The target is a DUF3313 domain-containing protein from Labrys.

Target sequence: MTSGHVGRRGFLAIGAGLLLTGCATSYADNPAIPVIRRVQVSGSGNLWLQRMPPYLQRNLVRQLGSRYQPGAKGGATLSVALTDISFPVDSDGGLISIDSVDTLDGRVTLLSSSGGVIKSFPLFATTSSVDAAPEVPDPTPRRYDWLASSYAHWLLSKLV

Starting minibinder: SAMLVREQKGLLKKFGIESKEAQVIIDKMAKSNDAEYQINALENFREVLLRSMARKGYSLADLQFARDEVNKMIAMV

A model of the two together, with the target as the first chain:
């Protein structure tokens, strides 16, 4: 098994199939997840927090699959209030081989159809900036999308 | 929490893993006293550790050992 994204060449298949079944497994259509009628993501403050919500919303909807049923009677609201985001830039102009780490923090709240809180918890996720897109040094759609996808994955794992 | 940090760093050292992502996760876990956040951090750490170990070519048995060690840490929270 070669290095790099070894998972695409065999690494993820080995780990996901044998060790972390959840990591390779889509949570889409999982009946343990309540039916979600609405996904709300908010972020304020810096531009990165303002830009992240559509990426996270899209990734949550995609990963929920059939569990997302907009407007469904009795469906829950999945609410995420993003609180911190970091897209660090190496100060040495990319000459140092230091792995940069993107991070996203927030608070997840699952609300019943009547507005009561079913569940609420803090959650963070990380991605390696190098693994995300080494040829794209600024926060681009790809960096936002990869971090949002990671956050959505961990979020859904907490609903199962 | 100081014990869990030592154990996480010990696993990184045992397998020769140098990962800033793993260090960020350890630091975030150490700064929180919320159990669900700490479990989230340990789950993230497990994925980063196993991914890093697979990239270095460690065996399935080594991956299973590392997974089990982190699962023990999760159980302690």
């Amino acid at each position: 098994m070669t290095s790099g994204h070894v998972g695409r060449r065999g690494f993820l298949a080995i780990g996901a199939g044998l060790l972390l079944t959840g990591c390779a497994t889509s949570y889409a259509d999982n009946p343990a997840i309540p039916v979600i009628r609405r996904v709300q993501v908010s972020g304020s403050g810096n531009l990165w927090l303002q830009r992240m919500p559509p990426y996270l919303q899209r990734n949550l909807v995609r990963q929920l699959g059939s569990r997302y049923q907009p407007g469904a009677k009795g469906g829950a609201t999945l609410s995420v209030a993003l609180t911190d985001i970091s897209f660090p830039v190496d100060s040495d102009g990319g000459l140092i081989s230091i792995d940069s780490v993107d991070t996203l923090d927030g608070r997840v709240t699952l609300l019943s159809s009547s507005g009561g809180v079913i569940k609420s918890f803090p959650l963070f996720a990380t991605t390696s900036s190098v693994d995300a897109a080494p040829e794209v040094p600024d926060p681009t759609p790809r960096r936002y999308d990869w971090l949002a996808s990671s956050y959505a994955h961990w979020l859904l794992s907490k609903l199962v | 929490s100081a014990m869990l940090v030592r154990e996480q760093k010990g696993l990184l050292k045992k397998f020769g893993i140098e990962s800033k992502e793993a260090q960020v996760i350890i630091d975030k876990m150490a700064k929180s006293n919320d159990a669900e956040y700490q479990i989230n951090a340990l789950e993230n750490f497990r994925e980063v550790l196993l991914r890093s170990m697979a990239r270095k070519g460690y065996s399935l048995a080594d991956l299973q050992f590392a997974r089990d060690e982190v699962n023990k840490m999760i159980a302690m929270v």

All structures here are computed, so every effect on binding is a prediction rather than a measurement.

## Trial 1: positions 20 and 67

What happens when the binder takes K20→S and R67→Y?

It ranks about level with the starting design, which remains the template for further changes. In helix 2, serine gives up lysine's contact with target V101 but hydrogen-bonds to the backbone of target D99. In helix 4, tyrosine loses arginine's contact with target L19, and the binder shifts position.

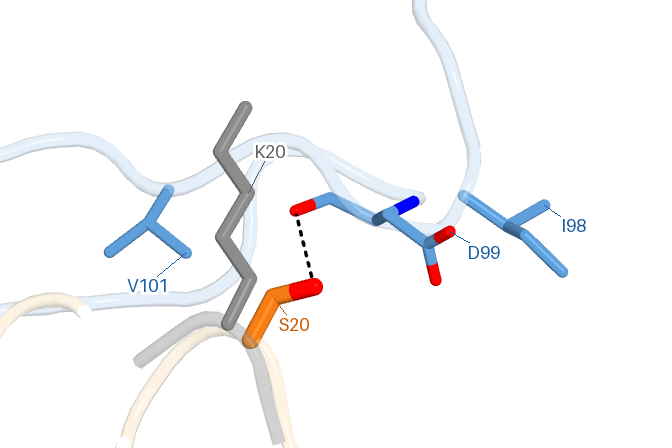
K20→S is shown with the old side chain in gray, the new one in orange, and target I98, D99 and V101 in blue. Only one of the repeated predictions is pictured each time, with dashes for its possible hydrogen bonds; the description keeps to bonds found in a majority of the models.

## Trial 2: positions 43 and 67

How does the binder fare with E43→W and R67→T?

Predicted affinity decreases sharply. In the template, E43 of helix 3 lies against target W154 and forms a salt bridge with target K158, while R67 touches target L19. The variant cannot be placed reliably on the target. Since position 67 tolerates tyrosine, the bulky tryptophan is the likelier cause, though the trial does not isolate it.

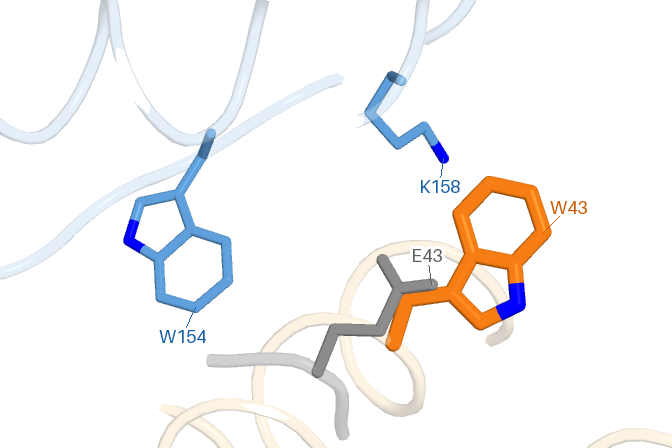
E43→W is shown with target W154 and K158.

## Trial 3: position 36

What does E36→L do in the binder's helix 3?

Predicted affinity hardly moves. Glutamate only grazes target S120, F121 and K158, and leucine only grazes target F121 and P122, probably burying too little surface to matter.

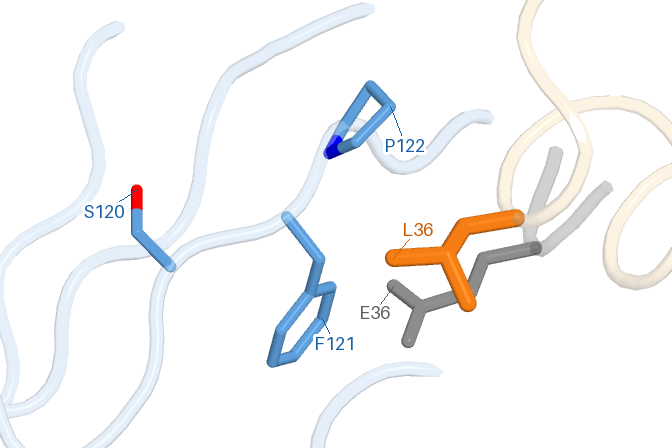
E36→L appears with target S120, F121 and P122.

## Trial 4: position 64

How does Q64→R in the binder's helix 4 compare?

It ties with the template, or nearly so, in silico. Glutamine rests against target L19, whereas arginine scarcely meets it, suggesting that this contact contributes little.

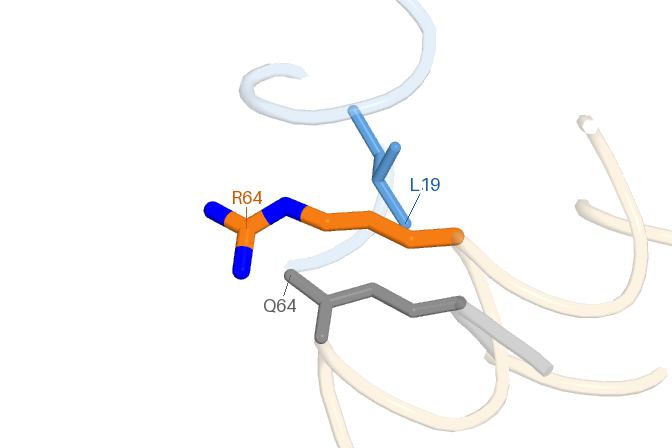
Q64→R is drawn beside target L19.

## Trial 5: position 47

What follows from E47→W in the binder's helix 3?

The rank stays about the same. Tryptophan keeps glutamate's contacts with target C23 and W154 and also reaches target L20, but the added hydrophobic contact brings no evident benefit.

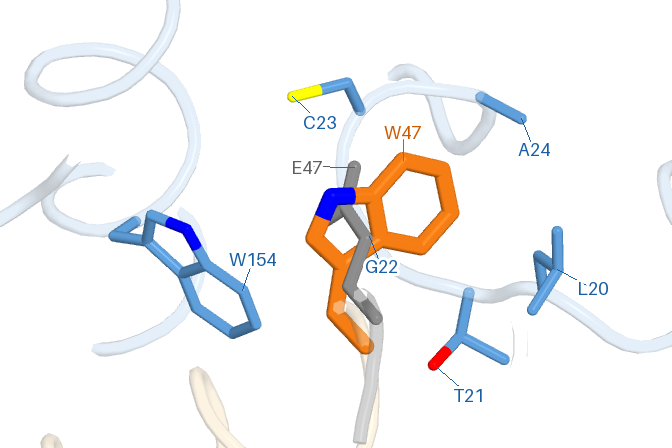
E47→W is shown with target L20 through A24 and W154.

## Trial 6: positions 34 and 43

What comes of pairing D34→N with E43→D?

Predicted affinity increases greatly, and this design becomes the template. In a binder loop, asparagine removes a negative charge while keeping aspartate's contact with target P122. The shorter acid at binder position 43 stays against target W154 but loses the salt bridge to target K158. These contacts do not explain the gain, and neither change can be credited alone.

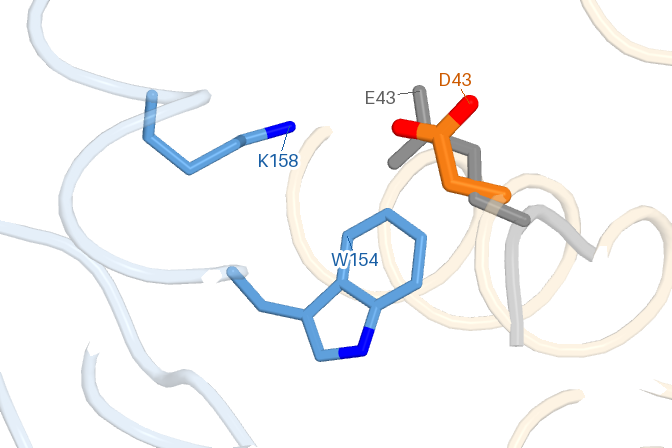
E43→D appears beside target W154 and K158.

## Trial 7: positions 37 and 41

How does the binder respond to Y37→L and A41→M in helix 3?

It underperforms the template in silico. Leucine still touches target P122 and L123, but loses tyrosine's contact with target F124 and its hydrogen bond to target D105. Methionine only brushes that same F124, which alanine sits against, and binder K28 parts from target T103. Either the missing tyrosine or the added bulk at 41 could be responsible.

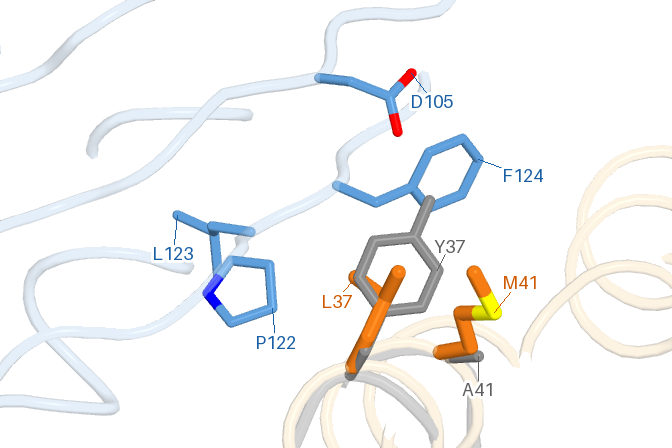
Y37→L and A41→M are shown with target D105, P122, L123 and F124.

## Trial 8: position 44

What is the effect of N44→Q in the binder's helix 3?

The change is predicted to stabilize the complex and joins the template. Asparagine touches and hydrogen-bonds to target W154. Glutamine, one methylene longer, still touches that ring but bonds instead to the backbone of target F124 and packs against that residue, taking over both roles from binder N40. The extra reach plausibly ties the helix to the target strand with better geometry.

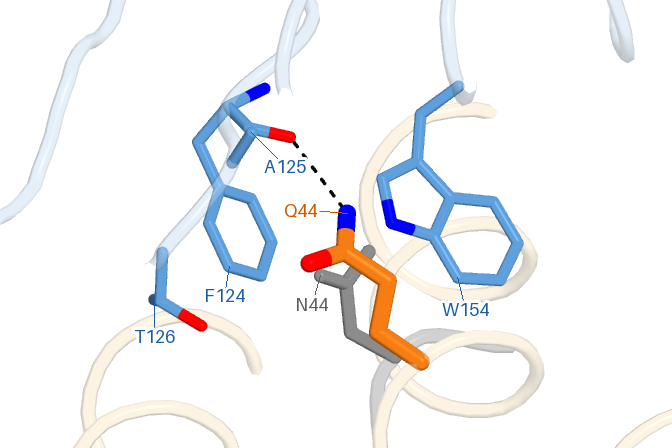
N44→Q is drawn with target F124, A125, T126 and W154.

## Trial 9: positions 20 and 64

Where do K20→M and Q64→K leave the binder?

It is about equal to the template by the score. Methionine meets target D99 and V101 as lysine does, and position 64 stays against target L19. Charge appears to matter little at these sites.

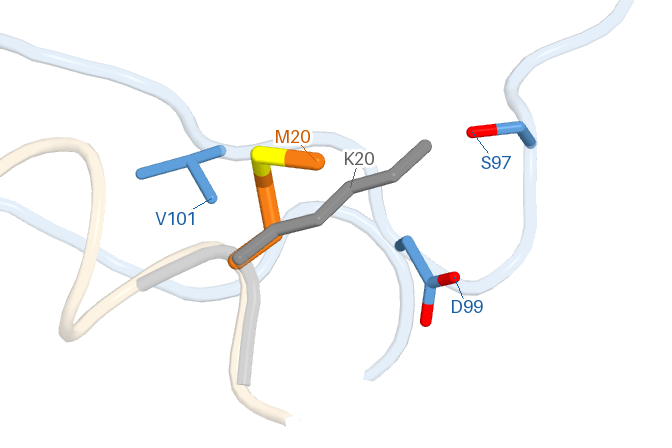
K20→M is shown with target S97, D99 and V101.

## Trial 10: positions 37 and 47

What if the binder carries Y37→D and E47→D?

The design ranks far lower. Aspartate at 37 retains only target P122, losing L123, F124 and the hydrogen bond to D105, whose negative charge may now repel it. At 47, the hydrogen bond to the target backbone moves from C23 to G22. The binder shifts, and its K28, N34 and E36 lose contact with target T103, P122 and F121, respectively.

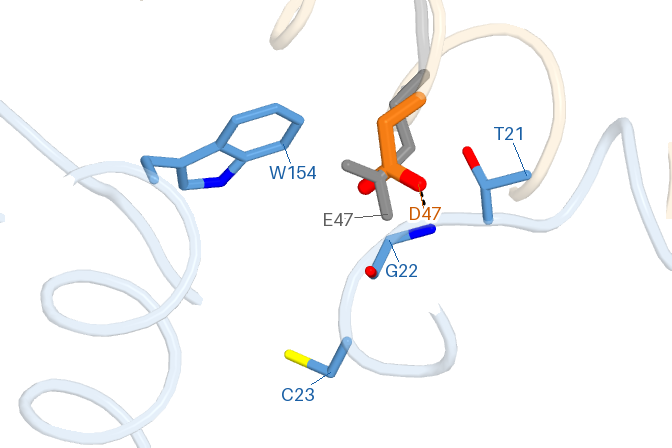
E47→D appears with target T21, G22, C23 and W154.

## Trial 11: position 67

How does R67→V perform?

Predicted affinity is essentially unchanged. Valine has no lasting contact to replace arginine's with target L19, and the binder moves, its E21 now touching target T127. As in trial 1, the arginine seems dispensable.

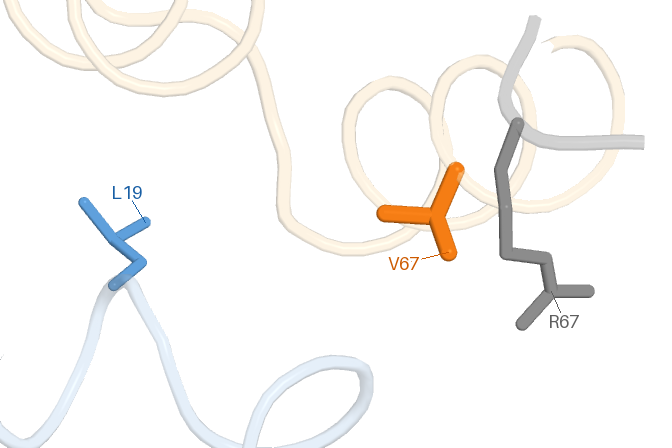
R67→V is shown with target L19.

## Trial 12: position 47

What does E47→D do by itself?

It ranks alongside the template, which keeps its glutamate. Aspartate holds on to target G22 and W154 but drops the hydrogen bond to the backbone of target C23, at no apparent cost. This points to Y37→D, alone or in combination, as the source of the decline in trial 10.

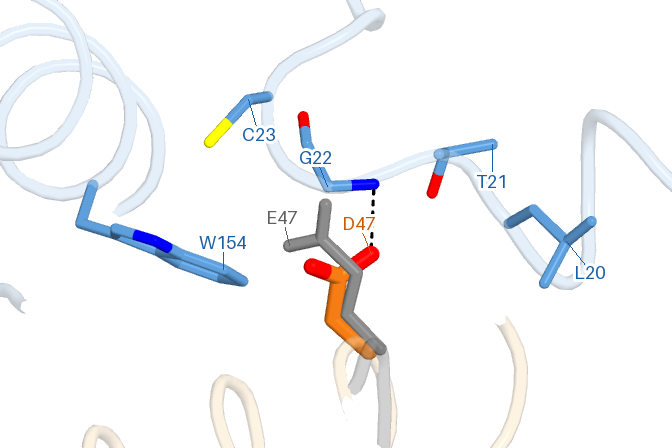
E47→D is drawn with target L20 through C23 and W154.

## Trial 13: positions 41 and 60

What results from A41→Q together with L60→R?

The pair is predicted to destabilize the complex severely. Glutamine still touches target F124, but arginine in helix 4 loses leucine's hydrophobic contact with target L19. The binder settles differently: its V24 replaces I25 against target F124, and its K28 and N34 leave target T103 and P122. Crowding at 41 and a charge at 60 are both plausible causes.

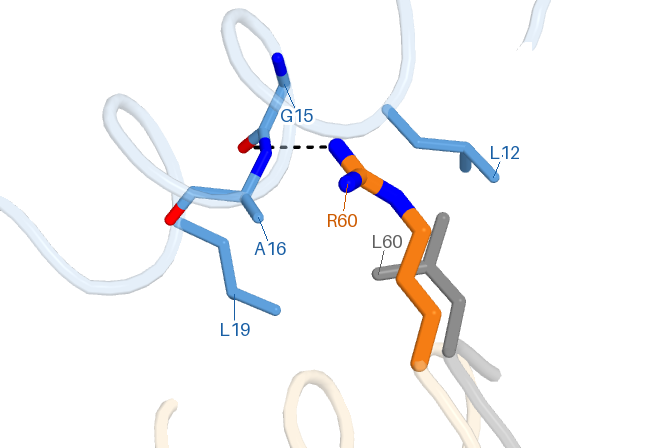
L60→R is shown with target L12, G15, A16 and L19.

## Trial 14: positions 36 and 37

How do E36→N and Y37→M affect the binder?

The variant is inferior by the score. Asparagine only skims target F121 and K158, which glutamate contacts in the current template. Methionine preserves tyrosine's packing against target P122, L123 and F124 but lacks the hydrogen bond to target D105, and binder K28 again leaves target T103. Packing alone may be insufficient at 37, although the change at 36 could contribute.

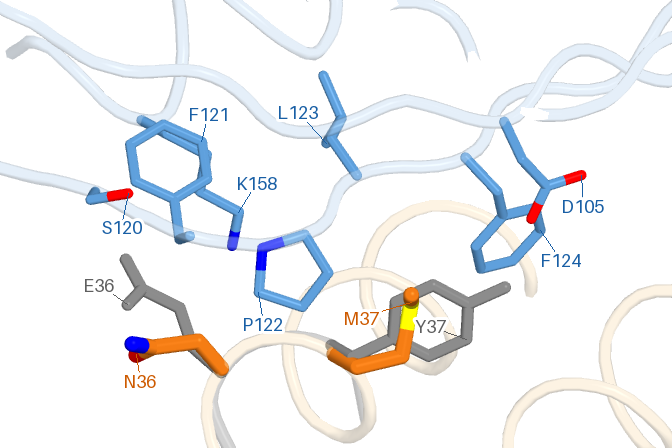
Y37→M and E36→N appear with target D105, S120 through F124, and K158.

## Trial 15: position 28

What happens with K28→W in the binder's helix 2?

This change underperforms by a wide margin in silico. Lysine lies along target T103 and F124 and forms a salt bridge with target D105. Tryptophan touches target D84, D105 and F124 but offers the acids no positive charge, and binder Q44 stops packing against target F124. The lost charge pairing and the added bulk probably both play a part.

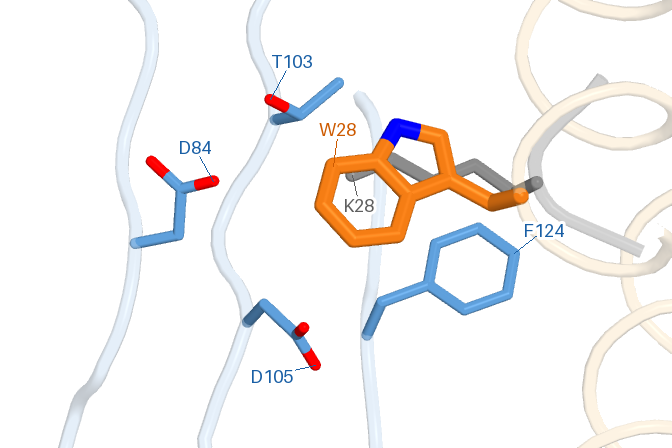
K28→W is drawn with target D84, T103, D105 and F124.

## Trial 16: positions 37 and 50

What do Y37→P and L50→V do in the binder's helix 3?

Predicted affinity decreases. Of tyrosine's contacts, proline keeps only a faint touch on target P122, and having no backbone NH, it may also disturb the helix. Valine meets target G17 and T21, whereas leucine grazes target L19 and L20. The binder shifts, with its K28, N34 and N40 leaving target T103, P122 and L123. Loss of the tyrosine is a likely but unproven cause.

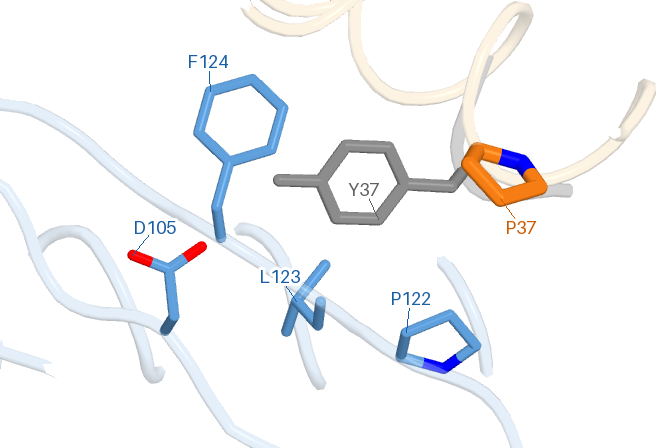
Y37→P is shown with target D105, P122, L123 and F124.

## The overall best design

Which design comes out on top?

The template from trial 8, carrying D34→N, E43→D and N44→Q, is the best and ranks far higher than the start.

Final sequence: SAMLVREQKGLLKKFGIESKEAQVIIDKMAKSNNAEYQINALDQFREVLLRSMARKGYSLADLQFARDEVNKMIAMV

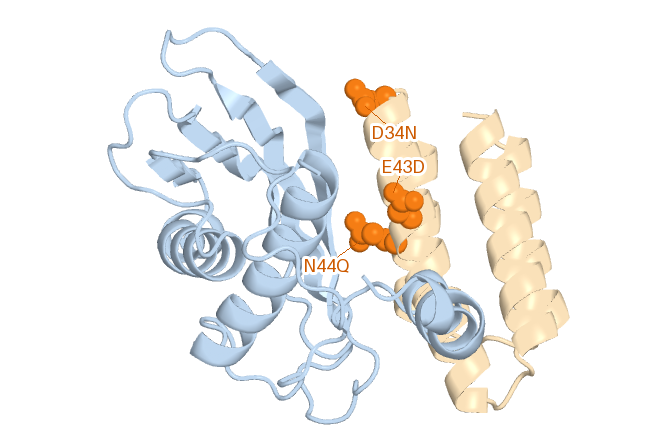
The whole final complex shows the target in pale blue and the binder in pale orange, with orange spheres for side chains that differ from the start.

## Design advice

What does this target want from a binder?

The predictions favor a close fit around target F124 and D105. At binder position 28 they favor lysine, which combines an aliphatic stem with a positive tip. At 37 they favor tyrosine, which offers both a ring for packing and a hydroxyl for target D105. Every design lacking it ranks lower, though each also carries another change. At 44, glutamine reaches the target's strand backbone and is preferred to asparagine. Binder N34 and D43, against target P122 and W154, are favored as a pair.

Binder positions 20, 36, 47, 64 and 67 each accept some substitution without predicted gain. The models argue against tryptophan at 28 and an acid at 37. Less certainly, because the evidence comes from paired changes, they favor keeping 41 small, keeping 60 hydrophobic beside target L19, and avoiding a bulky aromatic at 43.